Biochemist: How does a helical surface satisfy a site where exposed aromatic rings lie among acidic and basic side chains? The rings invite burial, but burying a charge without a partner is costly. Our target is a Peptidase M15C domain-containing protein from a marine sediment metagenome.

Target sequence: MYPYGERSQANLDTCHWELQDLFNEAKKHRNISIICGYRSNEQQAIELEEGSTTLGPGESGHNSDPSNAVDAIPYPTTKEDWEDREYWVEWSSWIKGLAAGLGISIISGFDWDNDFDLDDQKFYDGPHFERMRVKVS

Starting minibinder, 81 residues: QTLFEQFEEGKLPSKEFIRFLHMMIRILLDDEDFVDDEEKKKQIREAGRKAREEIKAARKNKKALFKAGKELDDKAEELMQ

The predicted pose of the binder on its target:
């Protein structure tokens, strides 16, 4: 079992309870860093100005309180891992599989994860998970 | 191919490279949780601050932006040792 560090725990505490349940369950199996939860509209504007995001204030799932989105990565993630598209496909698929088992509906930044042939996909979105309404099948 | 190589070859837009560099900074800052040494924590925070400043100054010049990215990459590697 891997306890969250202070920064990660603080970020996760700002997220919707379903995201908290998901990542608390995931942490039982892998070491994970939560790098962003809730982001205020003011902080969103700062990040848009910096080029960290393409979304303006109020446009991100991170802007809901509690946050409807979370950025999470396995710890440690190396430079080589960061640049490896299959790494992020594996990570996103693993979390989505766990979420499905818990009855939690999410979308990831790799929903279009067929970029094995090219490296021009959004690696920046690989950590991103966002809560959706639960679909009844 | 690495994202640095793609950017250098003109295959990756500056906007996407900037986004990648900011994520590298976030990953670097997250390492602070796993370091017990207060001096190392300060070095990590300063490296993140410096990288943000350099990216901002370089954002309209591809060569400067590439150099800022390589400096961040080298510093992150140094601090992870």
């Amino acid at each position: 079992m891997y306890p969250y560090g202070e920064r990660s725990q603080a970020n996760l505490d700002t997220c919707h309870w379903e995201l908290q349940d998901l990542f608390n369950e995931a942490k039982k199996h892998r070491n994970i860093s939560i790098i962003c939860g809730y982001r205020s509209n003011e902080q969103q504007a700062i990040e848009l100005e910096e080029g960290s995001t393409t979304l303006g204030p109020g446009e991100s799932g991170h802007n809901s309180d509690p946050s409807n989105a979370v950025d999470a990565i396995p710890y440690p993630t190396t430079k080589e891992d960061w640049e490896d598209r299959e790494y992020w496909v594996e990570w996103s698929s693993w979390i989505k599989g766990l979420a499905a088992g818990l009855g939690i509906s999410i979308i990831s930044g790799f929903d279009w994860d067929n970029d094995f042939d090219l490296d021009d996909q959004k690696f920046y979105d690989g950590p991103h998970f966002e809560r959706m309404r639960v679909k009844v099948s | 191919q690495t994202l640095f190589e793609q950017f250098e070859e003109g295959k990756l837009p500056s906007k996407e490279f900037i986004r990648f560099l900011h994520m590298m900074i976030r990953i670097l800052l997250d390492d602070e949780d796993f370091v017990d040494d207060e001096e190392k924590k300060k070095q990590i925070r300063e490296a993140g601050r410096k990288a943000r400043e350099e990216i901002k100054a370089a954002r309209k010049n591809k060569k400067a932006l590439f150099k800022a990215g390589k400096e961040l990459d080298d510093k992150a590697e140094e601090l992870m040792q």

Structural biologist: Every structure and outcome here is computed, and none is a binding measurement. Each candidate carries mutations in the binder and is compared with the template, the best design so far.

Biochemist: What does p.Leu3Tyr/p.Phe34His/p.Asp73Met do?

Structural biologist: It ranks far higher and becomes the template. In helix 1, Leu3 packs against target Glu83 and Phe123; Tyr3 keeps Phe123, reaches Arg85 and hydrogen-bonds to Glu83 and the Tyr124 backbone. In helix 2, His34 still rests on target Tyr75 and adds a hydrogen bond to target Ser33. In helix 4, Met73 exchanges a salt bridge with target Lys79 for broader packing, including Trp82. Rings with polar groups plausibly suit this mixed surface, but the credit cannot be divided.

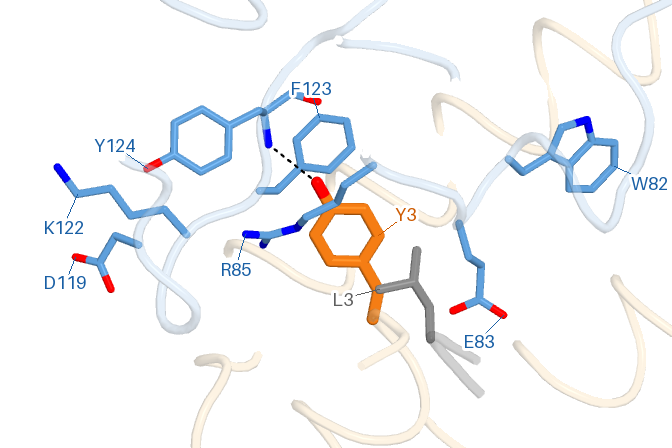
p.Leu3Tyr near target Glu83, Arg85, Phe123 and Tyr124, with the old side chain gray, the new orange and target residues blue. In every panel, a dashed line is a polar contact in that particular model; some don't hold up in repeat predictions, and the text doesn't count them.

Biochemist: And p.Phe20Met/p.Glu32Leu/p.Arg52Phe?

Structural biologist: Predicted affinity falls sharply. Phe20, in helix 2, lies against target Trp82, Glu83 and Phe123, whereas methionine only grazes Phe123 and Tyr124. The hydrophobic replacements at binder positions 32 and 52 forfeit salt bridges to target Arg7 and Glu50 and find no steady partners.

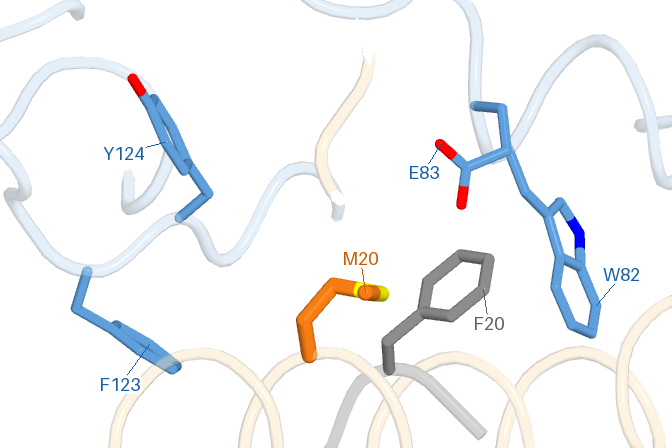
p.Phe20Met beside target Trp82, Glu83, Phe123 and Tyr124.

Biochemist: What about p.Asp33Gln alone?

Structural biologist: This ranks higher and is carried forward. Asp33, in helix 2, forms a salt bridge with target Arg7. Glutamine gives that up but still packs there, and hydrogen-bonds to target Ser8, including its backbone. The longer, neutral amide probably fits these partners better, while binder Glu32 remains available to balance the arginine.

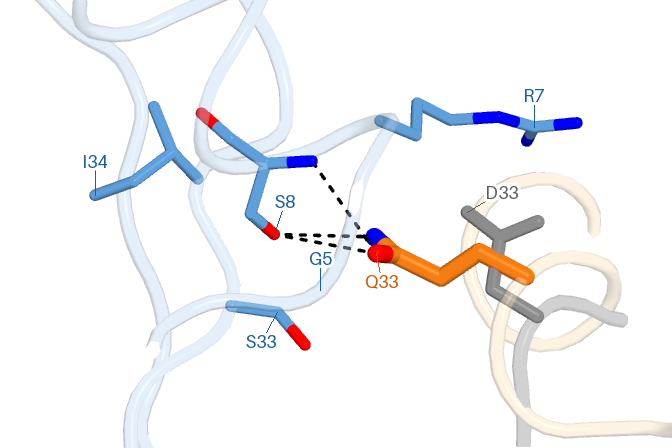
p.Asp33Gln beside target Arg7 and Ser8.

Biochemist: Next, p.Leu12Gln/p.Glu32Lys?

Structural biologist: It ranks much lower, with no reliable binding arrangement predicted. In the template, loop residue Leu12 leans on target Gln121 and Lys122, and Glu32 pairs with target Arg7. Lysine might repel that arginine, and glutamine offers less nonpolar surface, but the new contacts are unknown.

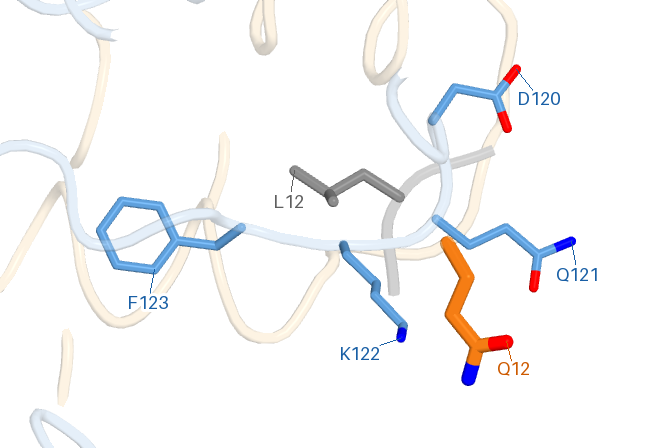
p.Leu12Gln laid onto the template's pose, near target Gln121 and Lys122.

Biochemist: How does p.Glu77Tyr fare?

Structural biologist: Predicted affinity falls. Both side chains pack against target Lys79 from helix 4, but only glutamate makes a salt bridge, so charge seems more useful here than a ring. Binder Lys11 also loses target Asp120.

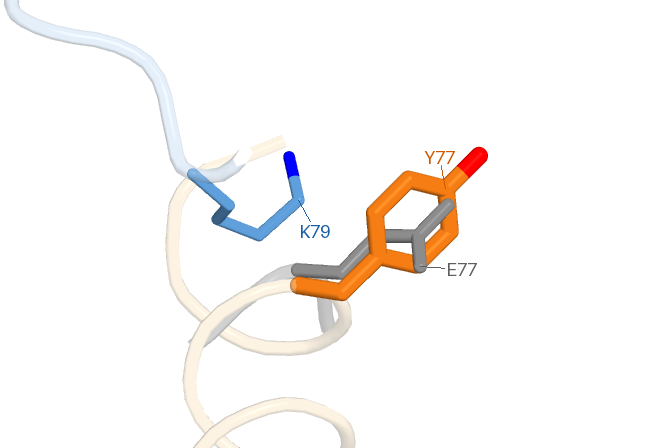
p.Glu77Tyr beside target Lys79.

Biochemist: Take p.Phe4Trp/p.Arg19Ile/p.Phe20Tyr.

Structural biologist: That ranks far lower, and the binder shifts on the target. Trp4 hardly reaches target Glu83, where Phe4 packs in helix 1. Ile19 keeps target Phe123 but loses Thr54. Tyr20 gains a hydrogen bond to target Glu83, yet binder Tyr3 loses its own to the Tyr124 backbone. A new bond need not make up for disturbed neighbours.

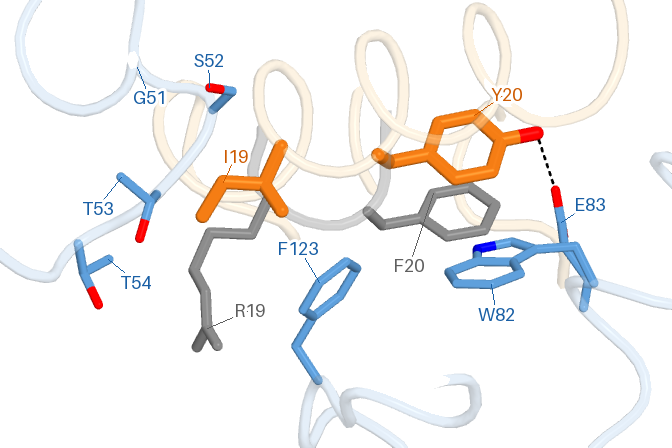
p.Arg19Ile/p.Phe20Tyr near target Thr54, Trp82, Glu83 and Phe123.

Biochemist: What happens with p.Gln6Ser/p.Lys11Glu/p.Arg52Ala?

Structural biologist: There is a large fall in predicted affinity. Gln6 in helix 1 reaches target Arg85 and Asp120, loop residue Lys11 pairs with that aspartate, and Arg52 in helix 3 pairs with target Glu50. No replacement keeps a steady contact. Serine and alanine are presumably too short, and glutamate brings the same charge as Asp120.

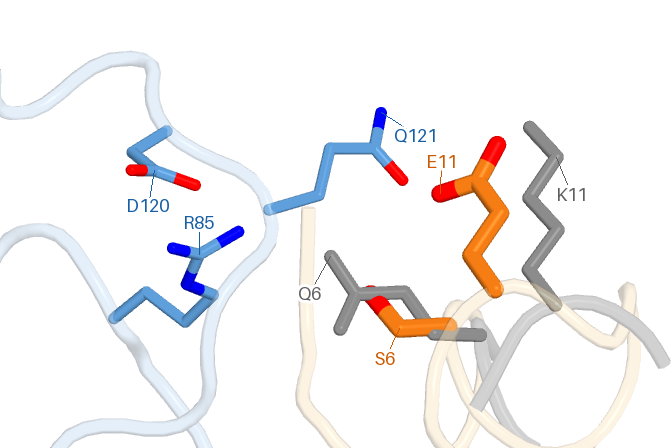
p.Gln6Ser/p.Lys11Glu near target Arg85, Asp120 and Gln121.

Biochemist: And p.Tyr3His/p.Pro13Asp/p.Glu16Thr?

Structural biologist: The candidate ranks lower. His3 bonds to target Glu83 but lacks tyrosine's packing on Arg85 and Phe123 and its bond to the Tyr124 backbone. Asp13 touches target Gln121, as proline does. Thr16, in helix 2, loses target Lys122 and the bond to the Phe123 backbone. Shorter reach at positions 3 and 16 may be responsible.

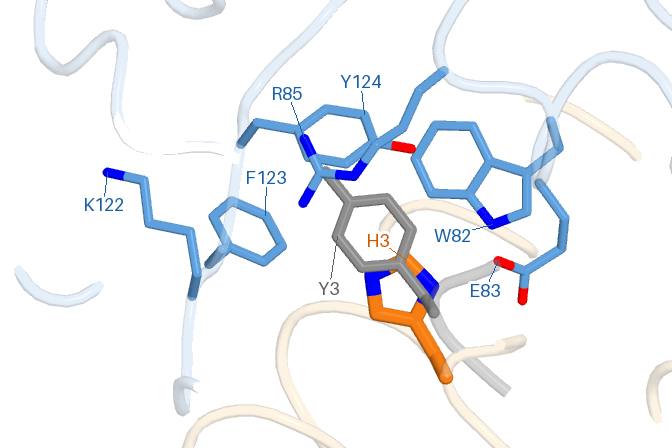
p.Tyr3His near target Glu83, Arg85, Phe123 and Tyr124.

Biochemist: Consider p.Leu29Arg/p.Arg52Asn.

Structural biologist: It ranks far below the template, and its placement is uncertain. The backbone of Leu29, in helix 2, bonds to target Arg7, so arginine here could bring like charges together. Asparagine at binder position 52 cannot form the salt bridge to target Glu50. Either could contribute.

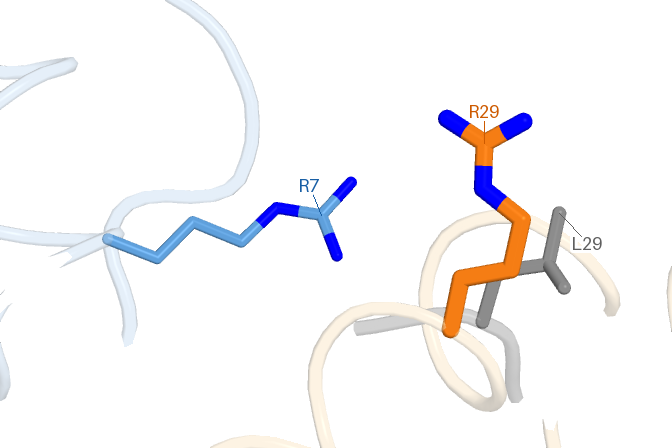
p.Leu29Arg near target Arg7.

Biochemist: What of p.Arg19Asn/p.Leu29Met/p.Arg52Ile?

Structural biologist: Predicted affinity falls steeply, again without a trustworthy pose. The template's Arg19 stretches along target Thr54 and Phe123, which may be beyond a short asparagine. Methionine could preserve the backbone bond to target Arg7, but isoleucine removes the charge facing target Glu50.

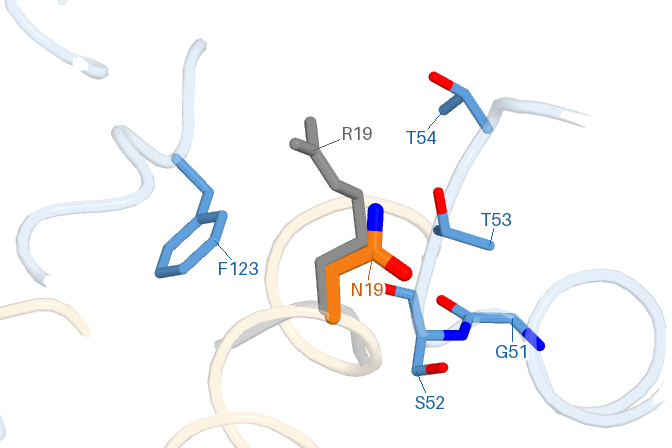
p.Arg19Asn laid onto the template's pose, near target Thr54 and Phe123.

Biochemist: Now p.Ala76Leu by itself?

Structural biologist: It ranks lower. Alanine and leucine both pack against target Trp82 from helix 4, so the contacts don't explain the result. Crowding by the larger side chain is one possibility.

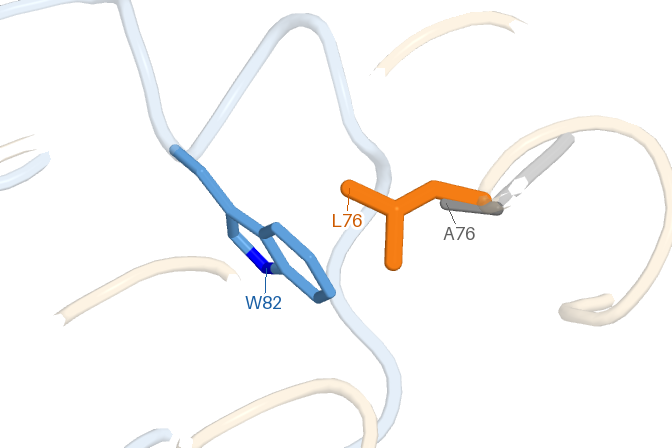
p.Ala76Leu beside target Trp82.

Biochemist: How about p.Arg26Tyr/p.Leu28Met/p.Glu77Asp?

Structural biologist: This ranks much lower. Arg26, in helix 2, forms salt bridges with target Asp71 and Asp125 despite lying near Arg39; tyrosine offers only a hydrogen bond to target Glu47. Met28 loses a marginal touch on target Trp82, while Asp77 retains the Lys79 salt bridge. Removing a cation from an acidic patch is the likeliest cost, though it is not isolated.

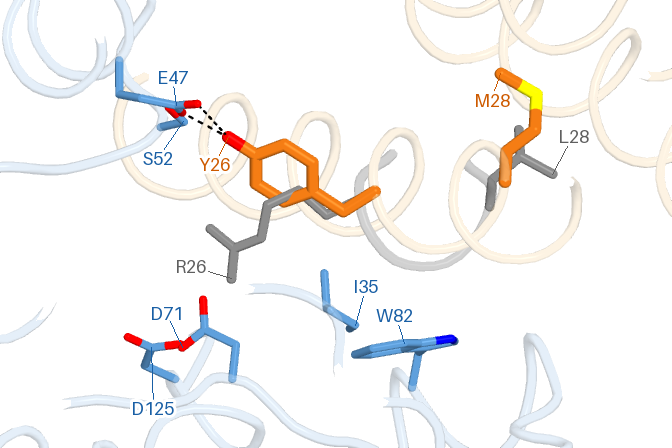
p.Arg26Tyr/p.Leu28Met near target Glu47, Asp71, Trp82 and Asp125.

Biochemist: And p.Phe4Val/p.Leu12Trp/p.Asp31Ser?

Structural biologist: Predicted affinity drops a long way. Val4 loses target Glu83, and Ser31, in helix 2, loses aspartate's hydrogen bond to target Tyr75. Trp12 packs on target Lys122 and Phe123 rather than Gln121 and Lys122. Its bulk apparently cannot offset the shortened side chains, and may itself be disruptive.

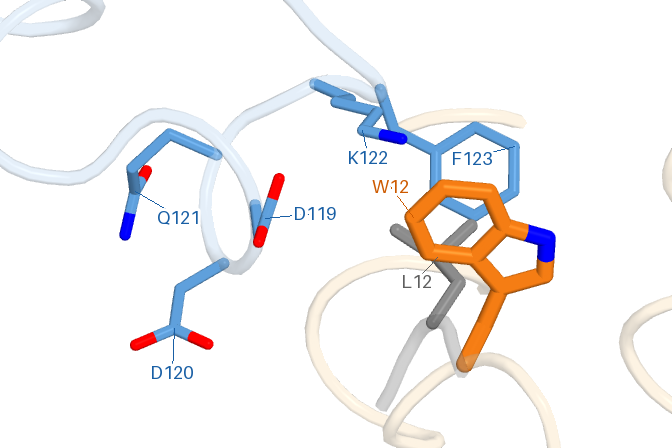
p.Leu12Trp near target Gln121, Lys122 and Phe123.

Biochemist: Where does p.Tyr3Leu/p.Asp30Asn/p.His34Asp land?

Structural biologist: It ranks far lower. Leu3 keeps a backbone bond to target Glu83 but loses Arg85, Phe123 and the bond to Tyr124. Asn30 preserves aspartate's contacts with target Ser33 and Ile35. Asp34 bonds to target Tyr75 instead of Ser33. The missing tyrosine is the most visible loss, though all three mutations could matter.

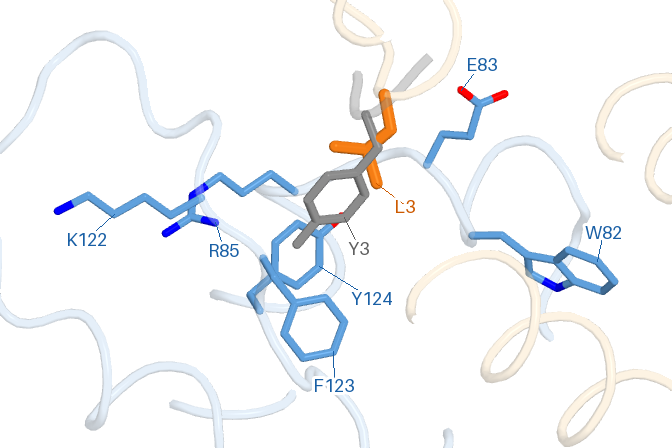
p.Tyr3Leu near target Glu83, Arg85, Phe123 and Tyr124.

Biochemist: What about p.Phe20Asp/p.Met23Ile/p.Arg52Gln?

Structural biologist: Predicted affinity falls heavily, and no dependable pose emerges. In the template, Phe20 and Met23 of helix 2 together cover target Trp82, Trp88, Phe123 and Pro127. Aspartate would put a charge among those rings and near target Glu83, branched isoleucine may fit less well than flexible methionine, and glutamine cannot supply the Glu50 salt bridge.

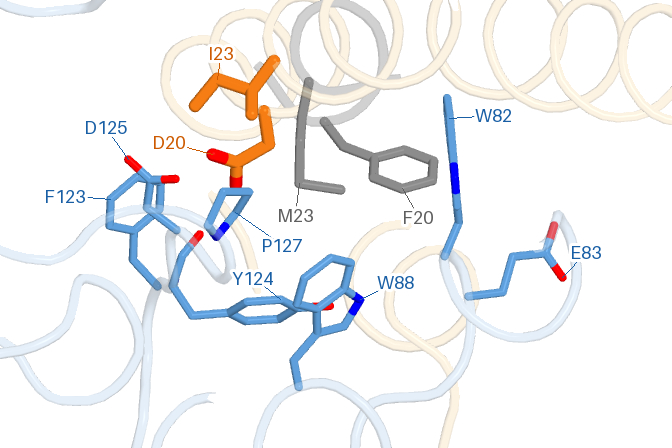
p.Phe20Asp/p.Met23Ile near target Trp82, Glu83, Trp88, Phe123 and Pro127.

Biochemist: Then p.Met24Ile/p.Met73Arg?

Structural biologist: It ranks higher and becomes the template. Ile24, in helix 2, packs on target Trp82 just as methionine does. Arg73 packs on target Lys79 and Trp82, where Met73 meets Lys79 and Glu83. Arginine's long chain and flat cationic tip can suit an indole ring, but neither mutation is isolated. The gain comes even though binder Lys11 loses its salt bridge to target Asp120.

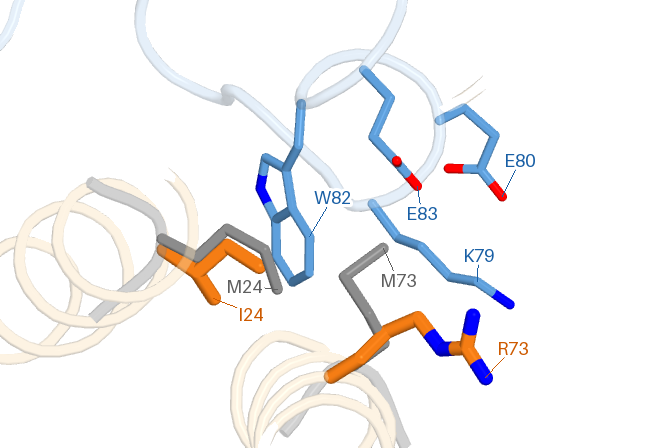
p.Met24Ile/p.Met73Arg near target Lys79, Glu80, Trp82 and Glu83.

Biochemist: What follows from p.Gln6Asn/p.Leu12Phe/p.Arg26Glu?

Structural biologist: Predicted affinity falls. Asn6 loses target Asp120, and Phe12 keeps target Gln121 but not Lys122. In this template, Arg26 pairs with target Glu47 and hydrogen-bonds to target Ser52; glutamate loses both and sets a negative charge near Glu47. As with tyrosine there, the result is consistent with a preference for a cation.

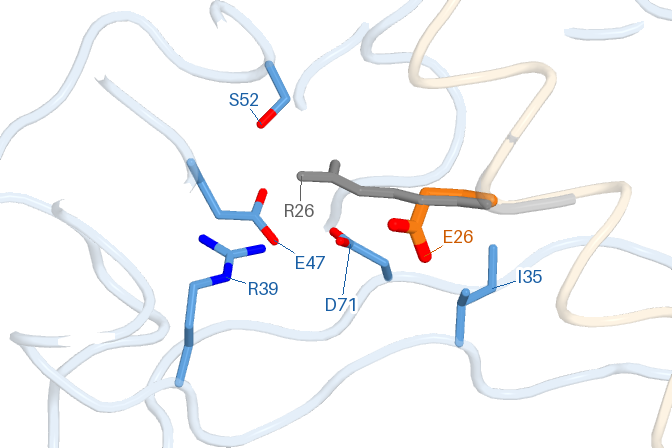
p.Arg26Glu near target Arg39, Glu47, Ser52 and Asp71.

Biochemist: And p.Tyr3Phe/p.Lys11Glu/p.Met23Val?

Structural biologist: The ranking is much lower. Phe3 still packs on target Glu83 and Phe123 but, lacking the hydroxyl, makes no bond to the Tyr124 backbone. Glu11 loses target Asp120. Val23 retains target Phe123 and Pro127 but misses Trp82 and Trp88, suggesting that methionine's length matters.

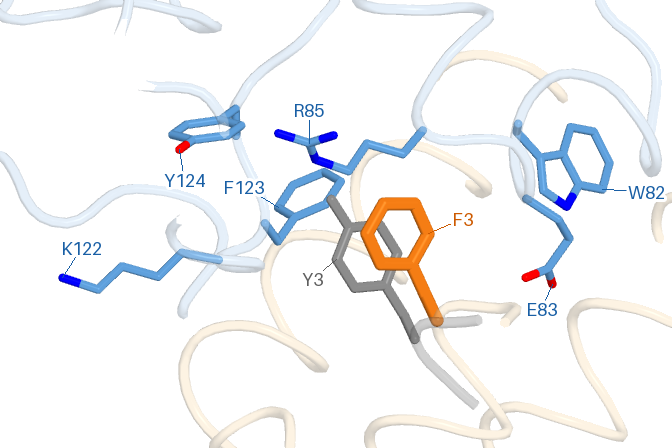
p.Tyr3Phe near target Glu83, Arg85, Phe123 and Tyr124.

Biochemist: What does p.Phe4Leu do?

Structural biologist: Predicted affinity falls sharply. Phe4 packs against target Glu83 and bonds to it through its own backbone, while leucine scarcely makes contact. A new salt bridge from binder Arg73 to Glu83 does not compensate. Since tryptophan and valine also make little or no contact here, phenylalanine's particular shape seems important.

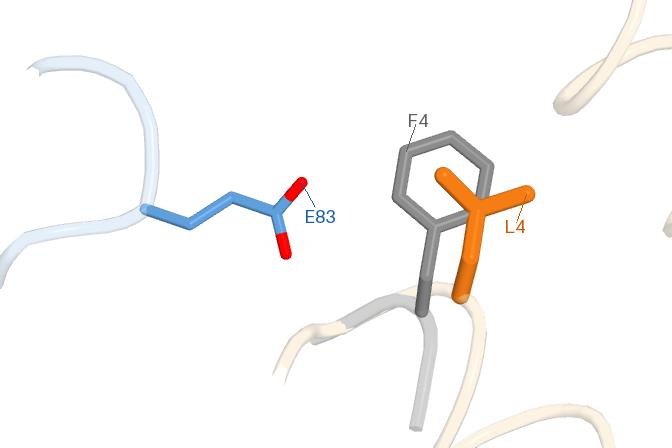
p.Phe4Leu beside target Glu83.

Biochemist: Which design is best overall?

Structural biologist: The template from p.Met24Ile/p.Met73Arg. It ranks far above the start, has a confidently predicted interface, and carries p.Leu3Tyr/p.Met24Ile/p.Asp33Gln/p.Phe34His/p.Asp73Arg.

Final sequence: QTYFEQFEEGKLPSKEFIRFLHMIIRILLDDEQHVDDEEKKKQIREAGRKAREEIKAARKNKKALFKAGKELRDKAEELMQ

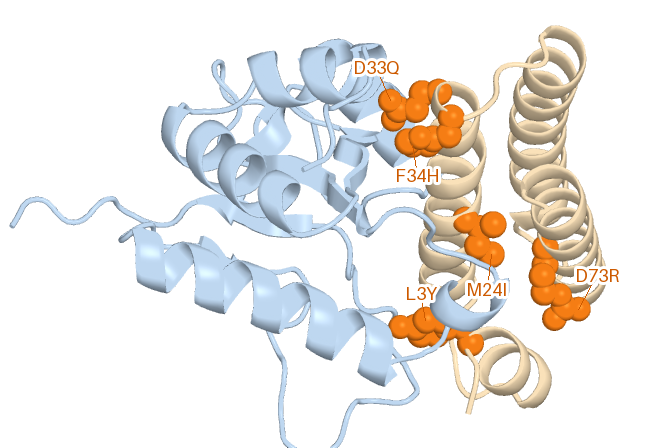
The final complex, with the target pale blue, the binder pale orange and side chains differing from the start as orange spheres.

Biochemist: So what does this target want from a binder?

Structural biologist: The predictions favor a nonpolar centre, with binder Phe20, Met23, Ile24 and Ile27 covering the patch formed by target Trp82, Trp88 and Phe123, and Arg73 and a small Ala76 flanking Trp82. Beside target Glu83 they favor phenylalanine at binder position 4 and tyrosine at 3, whose ring packs while its hydroxyl can bond to the Tyr124 backbone.

Around that centre they favor matched polar groups: binder Arg26 toward target Glu47, Arg52 toward Glu50, Glu32 toward Arg7, Glu77 toward Lys79, Gln33 toward Ser8, and Asp31 and His34 near Tyr75. The evidence is clearest at binder positions 4, 33, 76 and 77, each changed alone; the other preferences rest on contacts and combined mutations. The predictions argue against reversing paired charges, replacing them with hydrophobic groups, shortening the side chains that reach the aromatic patch, or adding bulk at position 76.